The target is a DUF6911 family protein from Pseudomonadota.

Target sequence: MKFLLSWVIEDKGGHTYSFNWDFLKNLLINLKNSRGSITLSIIDRETGITSLQTQAENNNYLLTLEDETEDEIDIKSYFNELGEQGQIEILGDYWDKRQVTNDYSMILDMFSQYYLTGDINRDYIK

Starting nanobody, numbered sequentially along its chain: QVQLVESGGGSVQAGGSLRLSCAASGKVRHIKAYGWFRQAPGKEREGVAALPTPSGNTYYADSVKGRFTVSLDNAKNTVYLQMNSLKPEDTALYYCAATNQNFGFGLNENTYVYWGQGTQVTVSA

Predicted structure:
């Protein structure tokens, strides 16, 4: 698997094709109490999960993925069906509150799974 | 994965106009924003203009506001830079760039992942 890691945290952005888990983990730590996004992509993959992204503001996290087939890219996200309905603003956009989690440990675990295996647990992904 | 090819550069007298084009090909569905950057001889590369795809707020450097307009043809995957009222200070190699980030792309080159080879613009006094 060949990765591309890209980020924007506060006003600072970057990308790299060469990194280890500790580098990615430090970016995820820097998102805590901050605002920004981190995108991890498998660039040599034709089908399956080609991208995993988190967007964060005020310790509220979105988790989205791009699930690619031969014909289309399907955008899926964390979604808690039992969560409170309503909207919340993250990074200038309005989102369904059920797409948002404050569980940083889950976000970290999903990025760890994707980095190590190229896949994630999809129990809460819709 | 994504290839960007600029065209439309050339020489023009001060006060003239040029229109740059950037054709994107490959996995263009992953592109979230385009940017135009420029580098004059002996200077650092600087951001000129940016816009998200398919639509949204545009960004311009203060030095080009009111003179340059960035636009996108989604059907052709082609971004344009219309440059009017050109000055000798606009002389530079102009680069098209693209990013897979839908946040914070602005005029900071570090957020852009894909880059073209550049097209030369020369403005004579």
């Amino acid at each position: 698997m060949k990765f591309l890691l890209s980020w924007v945290i506060e006003d600072k952005g970057g990308h790299t094709y060469s990194f280890n888990w500790d580098f990615l983990k430090n970016l995820l730590i820097n998102l805590k109490n901050s605002r920004g996004s981190i995108t991890l992509s498998i660039i040599d993959r034709e089908t399956g999960i080609t991208s995993l992204q988190t967007q964060a503001e005020n310790n509220n996290y979105l988790l989205t993925l791009e699930d690619e087939t031969e014909d289309e890219i399907d955008i899926k996200s964390y979604f808690n069906e039992l969560g409170e309905q309503g909207q919340i603003e993250i990074l200038g956009d309005y989102w369904d509150k059920r797409q948002v989690t404050n569980d940083y440990s889950m976000i970290l675990d999903m990025f760890s799974q994707y980095y190590l295996t190229g896949d994630i647990n999809r129990d809460y992904i819709k | 994965q994504v290839q960007l090819v600029e065209s439309g550069g050339g020489s023009v007298q001060a006060g003239g106009s040029l229109r740059l084009s950037c054709a994107a090909s490959g996995k263009v569905r992953h592109i979230k924003a385009y940017g135009w950057f420029r580098q004059a001889p002996g200077k650092e590369r600087e951001g000129v203009a940016a816009l998200p795809t398919p639509s949204g707020n545009t960004y311009y450097a203060d030095s080009v506001k009111g003179r340059f307009t960035v636009s996108l043809d989604n059907a052709k995957n082609t971004v344009y830079l219309q440059m009017n009222s050109l000055k000798p200070e606009d002389t530079a190699l102009y680069y098209c760039a693209a990013t897979n980030q839908n946040f914070g792309f602005g005029l900071n080159e570090n957020t852009y992942v894909y880059w073209g080879q550049g097209t030369q613009v020369t403005v004579s006094a």

Every structure and binding outcome here is predicted by computation, not measured.

## Variant 1: N102Q + T111V

Q: Is the N102Q + T111V variant predicted to be a stronger binder?

A: Yes, stronger, and it becomes the baseline. In CDR3, N102 only grazes target Q53 and Q55, whereas the longer glutamine hydrogen-bonds to Q53. V111 keeps threonine's contact with target V8, probably a better match for that nonpolar side chain. Either change could explain the gain.

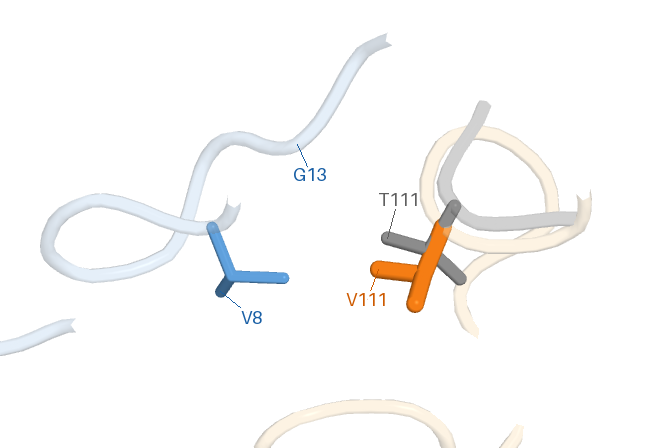
T111V beside target V8 and G13, with the old side chain gray, the new one orange and target residues blue. Here and below, any dashes link polar atoms that lie close in one sampled model; the text follows the consensus of the predictions, so the two can differ.

## Variant 2: R29Y + P54S + N108D

Q: Would R29Y + P54S + N108D be expected to give a better binder?

A: Yes, a better one, and all three changes carry forward. In CDR1, R29 rests against target I73. Tyrosine keeps that contact, lies against target E66 and E68, and hydrogen-bonds to T50 and E68. Positions 54 (CDR2) and 108 (CDR3) make little or no contact before or after, so Y29 is a plausible but unproven cause.

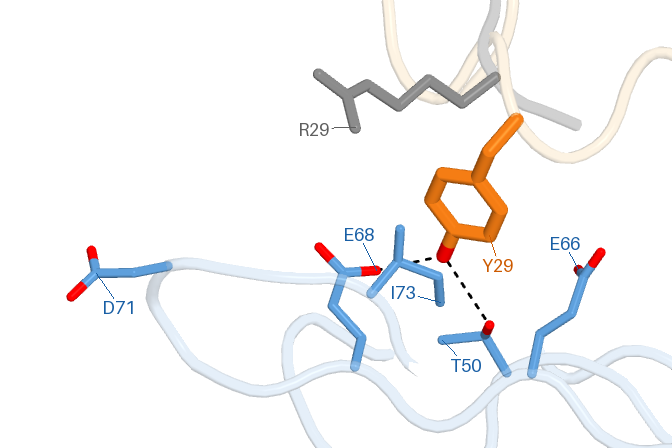
R29Y with target T50, E66, E68 and I73.

## Variant 3: Y29A + F103V + Y112H

Q: In the model, does Y29A + F103V + Y112H tighten or loosen the complex?

A: It loosens it greatly. A29 retains only target I73. In CDR3, F103 spans target V8, R35, G36 and L91, while the smaller valine reaches only L91. Position 112 brushes target H15 either way. Lost contact in both loops probably matters, though the effects cannot be separated.

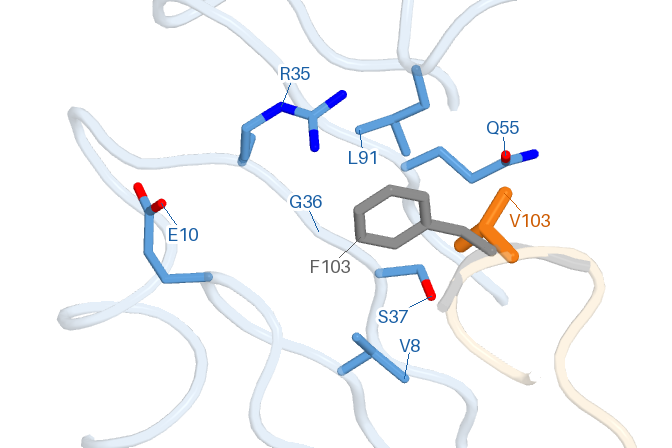
F103V with target V8, R35, G36 and L91.

## Variant 4: Q102F

Q: True or false: relative to the baseline, Q102F is predicted to favor binding.

A: False; it is predicted to disfavor binding strongly. Q102 hydrogen-bonds to target Q53 and touches Q55. Phenylalanine leans on Q53 but cannot supply that bond, and some CDR1 contacts disappear too. This polar patch seems to prefer an amide.

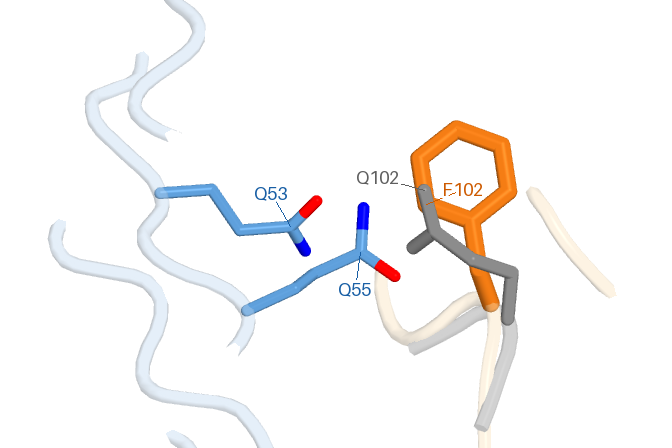
Q102F beside target Q53 and Q55.

## Variant 5: P52K

Q: Does P52K represent an improvement in predicted binding?

A: No, a large regression. P52 in CDR2 has no stable target contact. Lysine gains a salt bridge to target D93, but binder N100 loses target T39 and binder Q102 loses its bond to target Q53. Proline may support a loop shape worth more than the new charge pair.

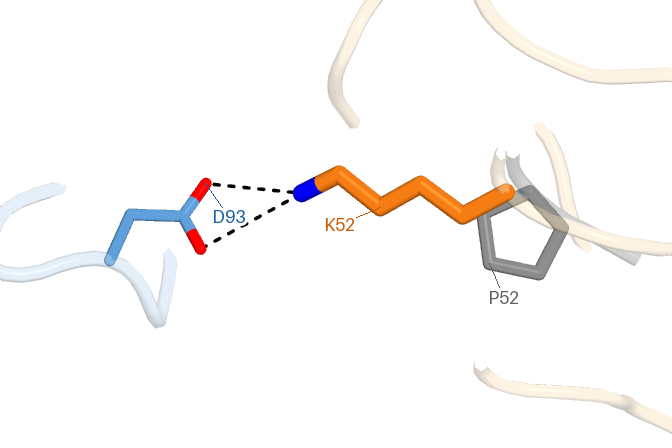
P52K beside target D93.

## Variant 6: Q101V

Q: Gain, loss or no change in computed binding from Q101V?

A: A large loss. Q101 in CDR3 hydrogen-bonds to the backbone of target S6 and the side chains of S6, S37 and T39. Short, nonpolar valine keeps only the contact with target V8, and neighboring CDR3 contacts slip. This hydroxyl-rich patch appears to need glutamine's reach and polarity.

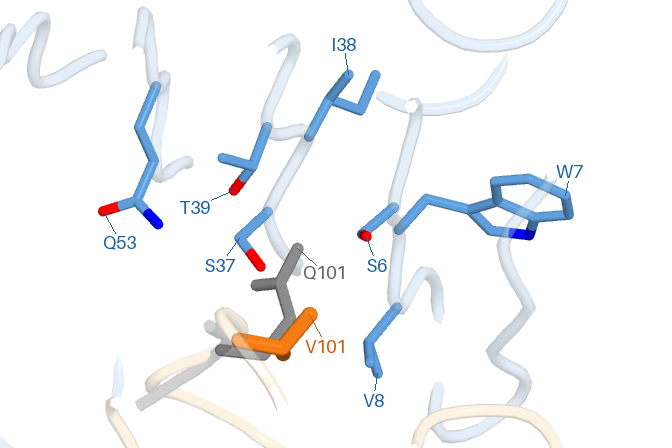
Q101V with target S6, V8, S37 and T39.

## Variant 7: G106T

Q: Is the G106T variant a stronger binder in the model?

A: No, a far weaker one. Neither residue at this CDR3 position holds a target contact, yet binder Y29 loses its bond to target T50, binder H30 leaves T50, and binder N100 leaves target T39. Glycine may allow a backbone shape that branched threonine resists.

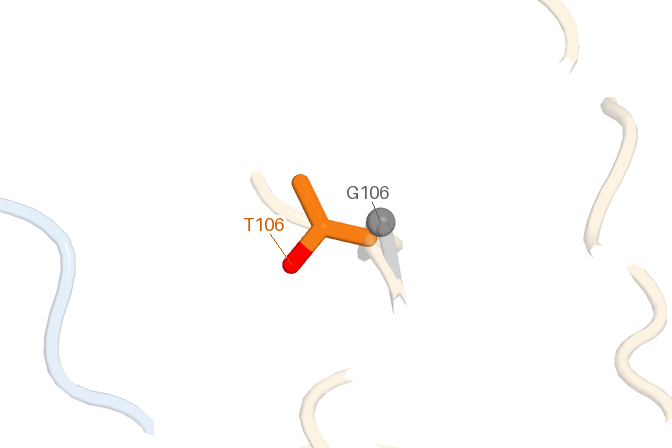
G106T, with no target residue close enough to draw.

## Variant 8: Y29D + D108Y

Q: Would ordering Y29D + D108Y be expected to yield a better binder than the baseline?

A: No, a much worse one. D29 keeps target I73 but gives up tyrosine's hydrogen bonds, and its negative charge plausibly repels target E66 and E68. Y108 loses aspartate's faint touch on target G13 and may share the blame.

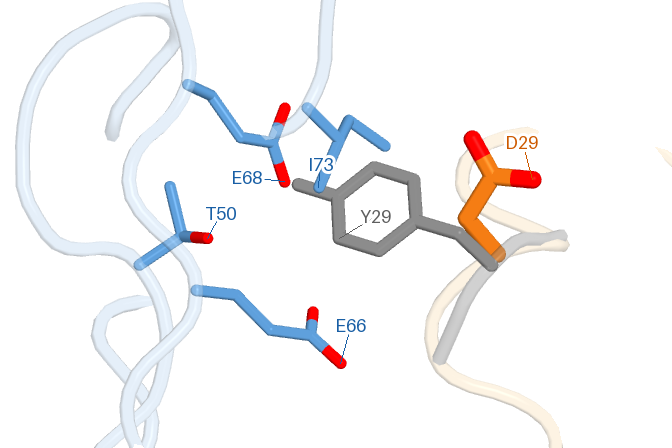
Y29D with target T50, E66, E68 and I73.

## Variant 9: Y29W + N110D + Y112A

Q: Does Y29W + N110D + Y112A tighten or loosen the modelled complex?

A: It loosens it severely. In the baseline, Y29 bonds to target T50 and E68, while in CDR3, N110 makes a backbone hydrogen bond with target H15 and Y112 skims that histidine. The variant cannot be placed reliably on the target, so no new contacts are available to explain the loss.

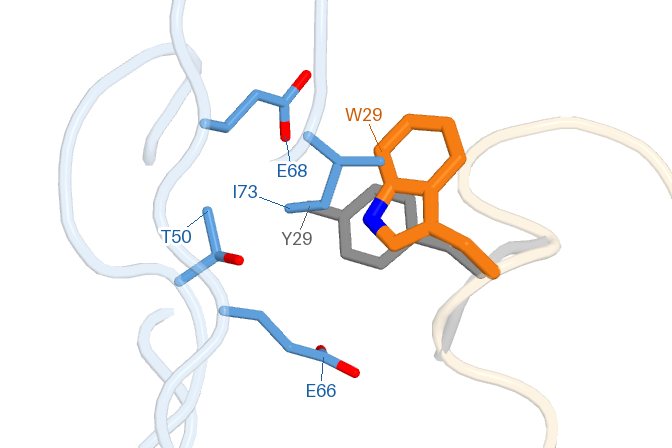
Y29W laid onto the baseline's pose, with target T50, E66, E68 and I73.

## Variant 10: Y114I

Q: True or false: Y114I would favor binding in the model.

A: False; it disfavors modelled binding. Y114, at the end of CDR3, lightly touches target L4, and isoleucine makes no lasting contact. Elsewhere, contacts with target T50 and T39 are lost, although binder H30 gains a bond to target E68. The ring may help position the binder.

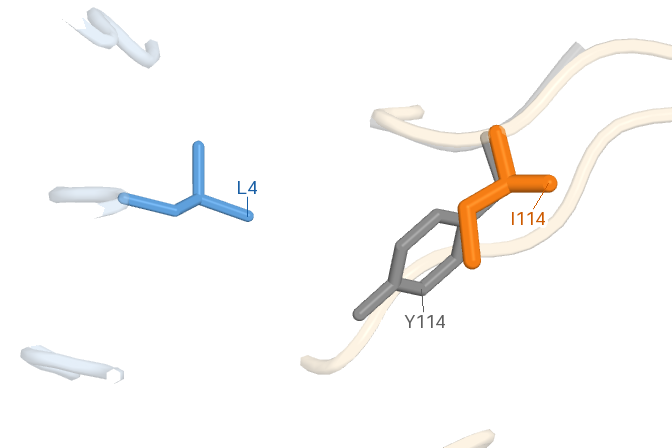
Y114I beside target L4.

## Variant 11: Y29R + G104D + Y112E

Q: Does Y29R + G104D + Y112E improve predicted binding?

A: No, it is a large regression. The changes replace the well-connected Y29 and the CDR3 residues G104 and Y112, which graze target V8 and H15 respectively. No trustworthy binding arrangement emerges. The added charges may be hard to accommodate, but the cause is unresolved.

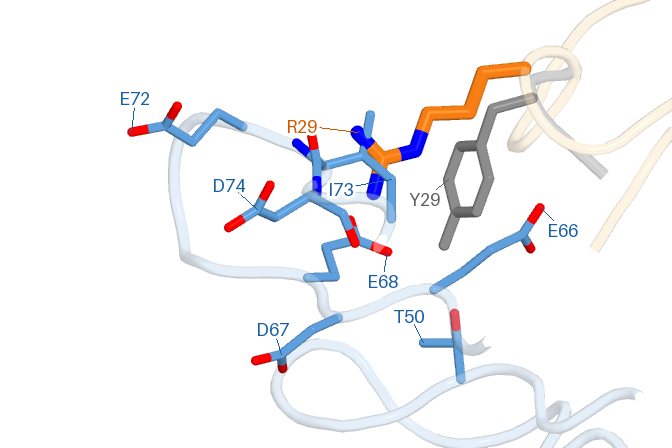
Y29R laid onto the baseline's pose, with target T50, E66, E68 and I73.

## Variant 12: Y112S

Q: Gain, loss or no change in predicted binding from Y112S?

A: A loss. Tyrosine and serine both make only glancing contact with target H15, so the contacts do not explain the result. The aromatic ring might support CDR3 itself.

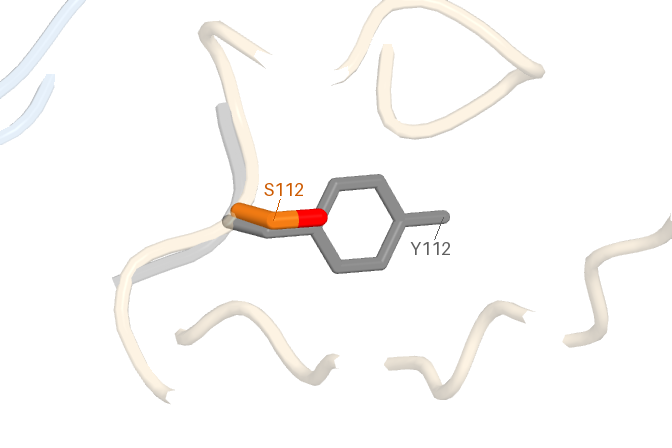
Y112S, with no target residue near enough to draw.

## Variant 13: Y29N

Q: Is the Y29N variant computed to bind more strongly?

A: Yes, and it becomes the baseline. Asparagine keeps the contact with target I73 and the bond to E68, and bonds to E66 in place of T50. Binder H30 switches its bond from target E66 to T50 and meets S51, while binder K27 and N110 lose backbone hydrogen bonds. A compact, neutral amide seems to suit the acidic patch and may leave H30 more room.

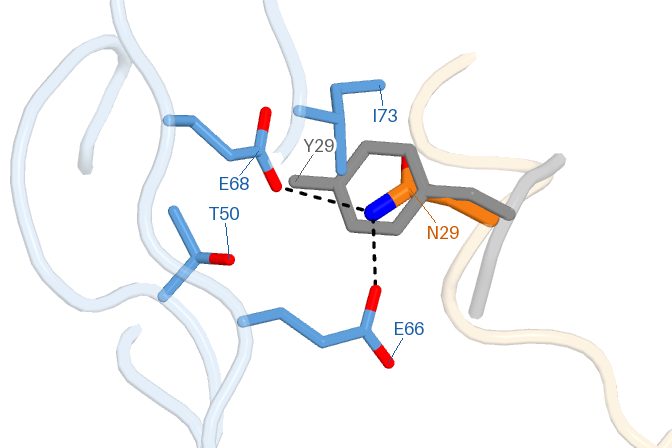
Y29N with target T50, E66, E68 and I73.

## Variant 14: Q101V + V113I

Q: Would Q101V + V113I give a better predicted binder than the new baseline?

A: No, a far worse one. In CDR3, I113 sits against target L4 and H15 just as valine does, but V101 again forfeits the bonds to target S6, S37 and T39. Since Q101V alone is damaging in variant 6, it is the likely cause.

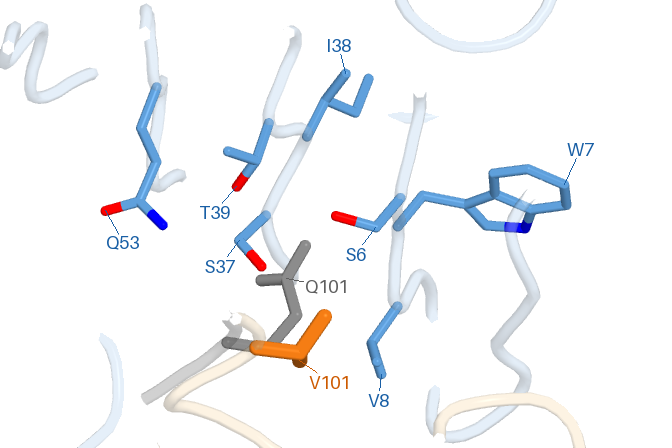
Q101V with target S6, W7, V8, S37 and T39.

## Variant 15: N110Q

Q: In the model, does N110Q tighten or loosen the complex?

A: Neither; predicted binding is about the same, and the baseline keeps N110. Asparagine skims target G13, G14 and H15. Q110 forms a backbone-to-backbone hydrogen bond with G14, but binder N100 loses its backbone bond to target Q53, perhaps offsetting it.

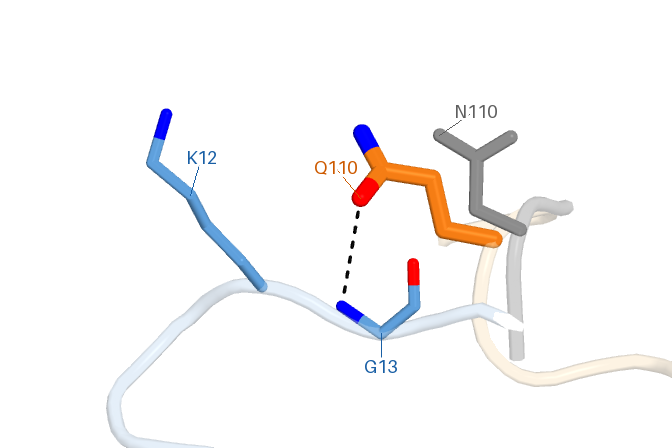
N110Q beside target K12 and G13.

## What the target wants

The best design carries R29N + P54S + N102Q + N108D + T111V and is predicted to bind far better than the starting nanobody.

Final sequence: QVQLVESGGGSVQAGGSLRLSCAASGKVNHIKAYGWFRQAPGKEREGVAALPTSSGNTYYADSVKGRFTVSLDNAKNTVYLQMNSLKPEDTALYYCAATNQQFGFGLDENVYVYWGQGTQVTVSA

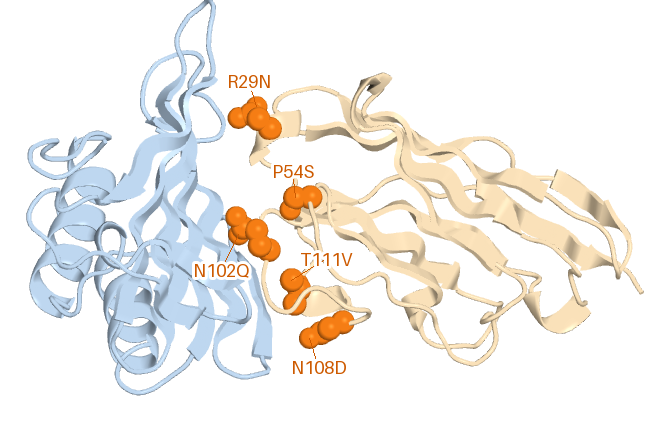
The final complex, with the target pale blue, the binder pale orange and side chains that differ from the start as orange spheres.

In CDR1, the predictions favor hydrogen-bond donors and flanking positive charges facing target E66 and E68. Binder N29 bonds to these glutamates, K27 and K32 supply salt bridges, and H30 engages target T50.

In CDR3, they favor amides at N100, Q101 and Q102 against the polar strand surface of target S6, S37, T39 and Q53. Nonpolar contacts complete the interface: the large F103 ring across target V8, R35, G36 and L91, binder V111 on target V8, and binder V113 and Y114 on target L4.

The predictions argue against hydrophobic replacements at binder positions 101 and 102 and, less certainly, an acid at 29 or a smaller side chain at 103. They also favor keeping binder P52, G106, Y112 and Y114, where single changes weaken modelled binding despite removing little or no direct contact.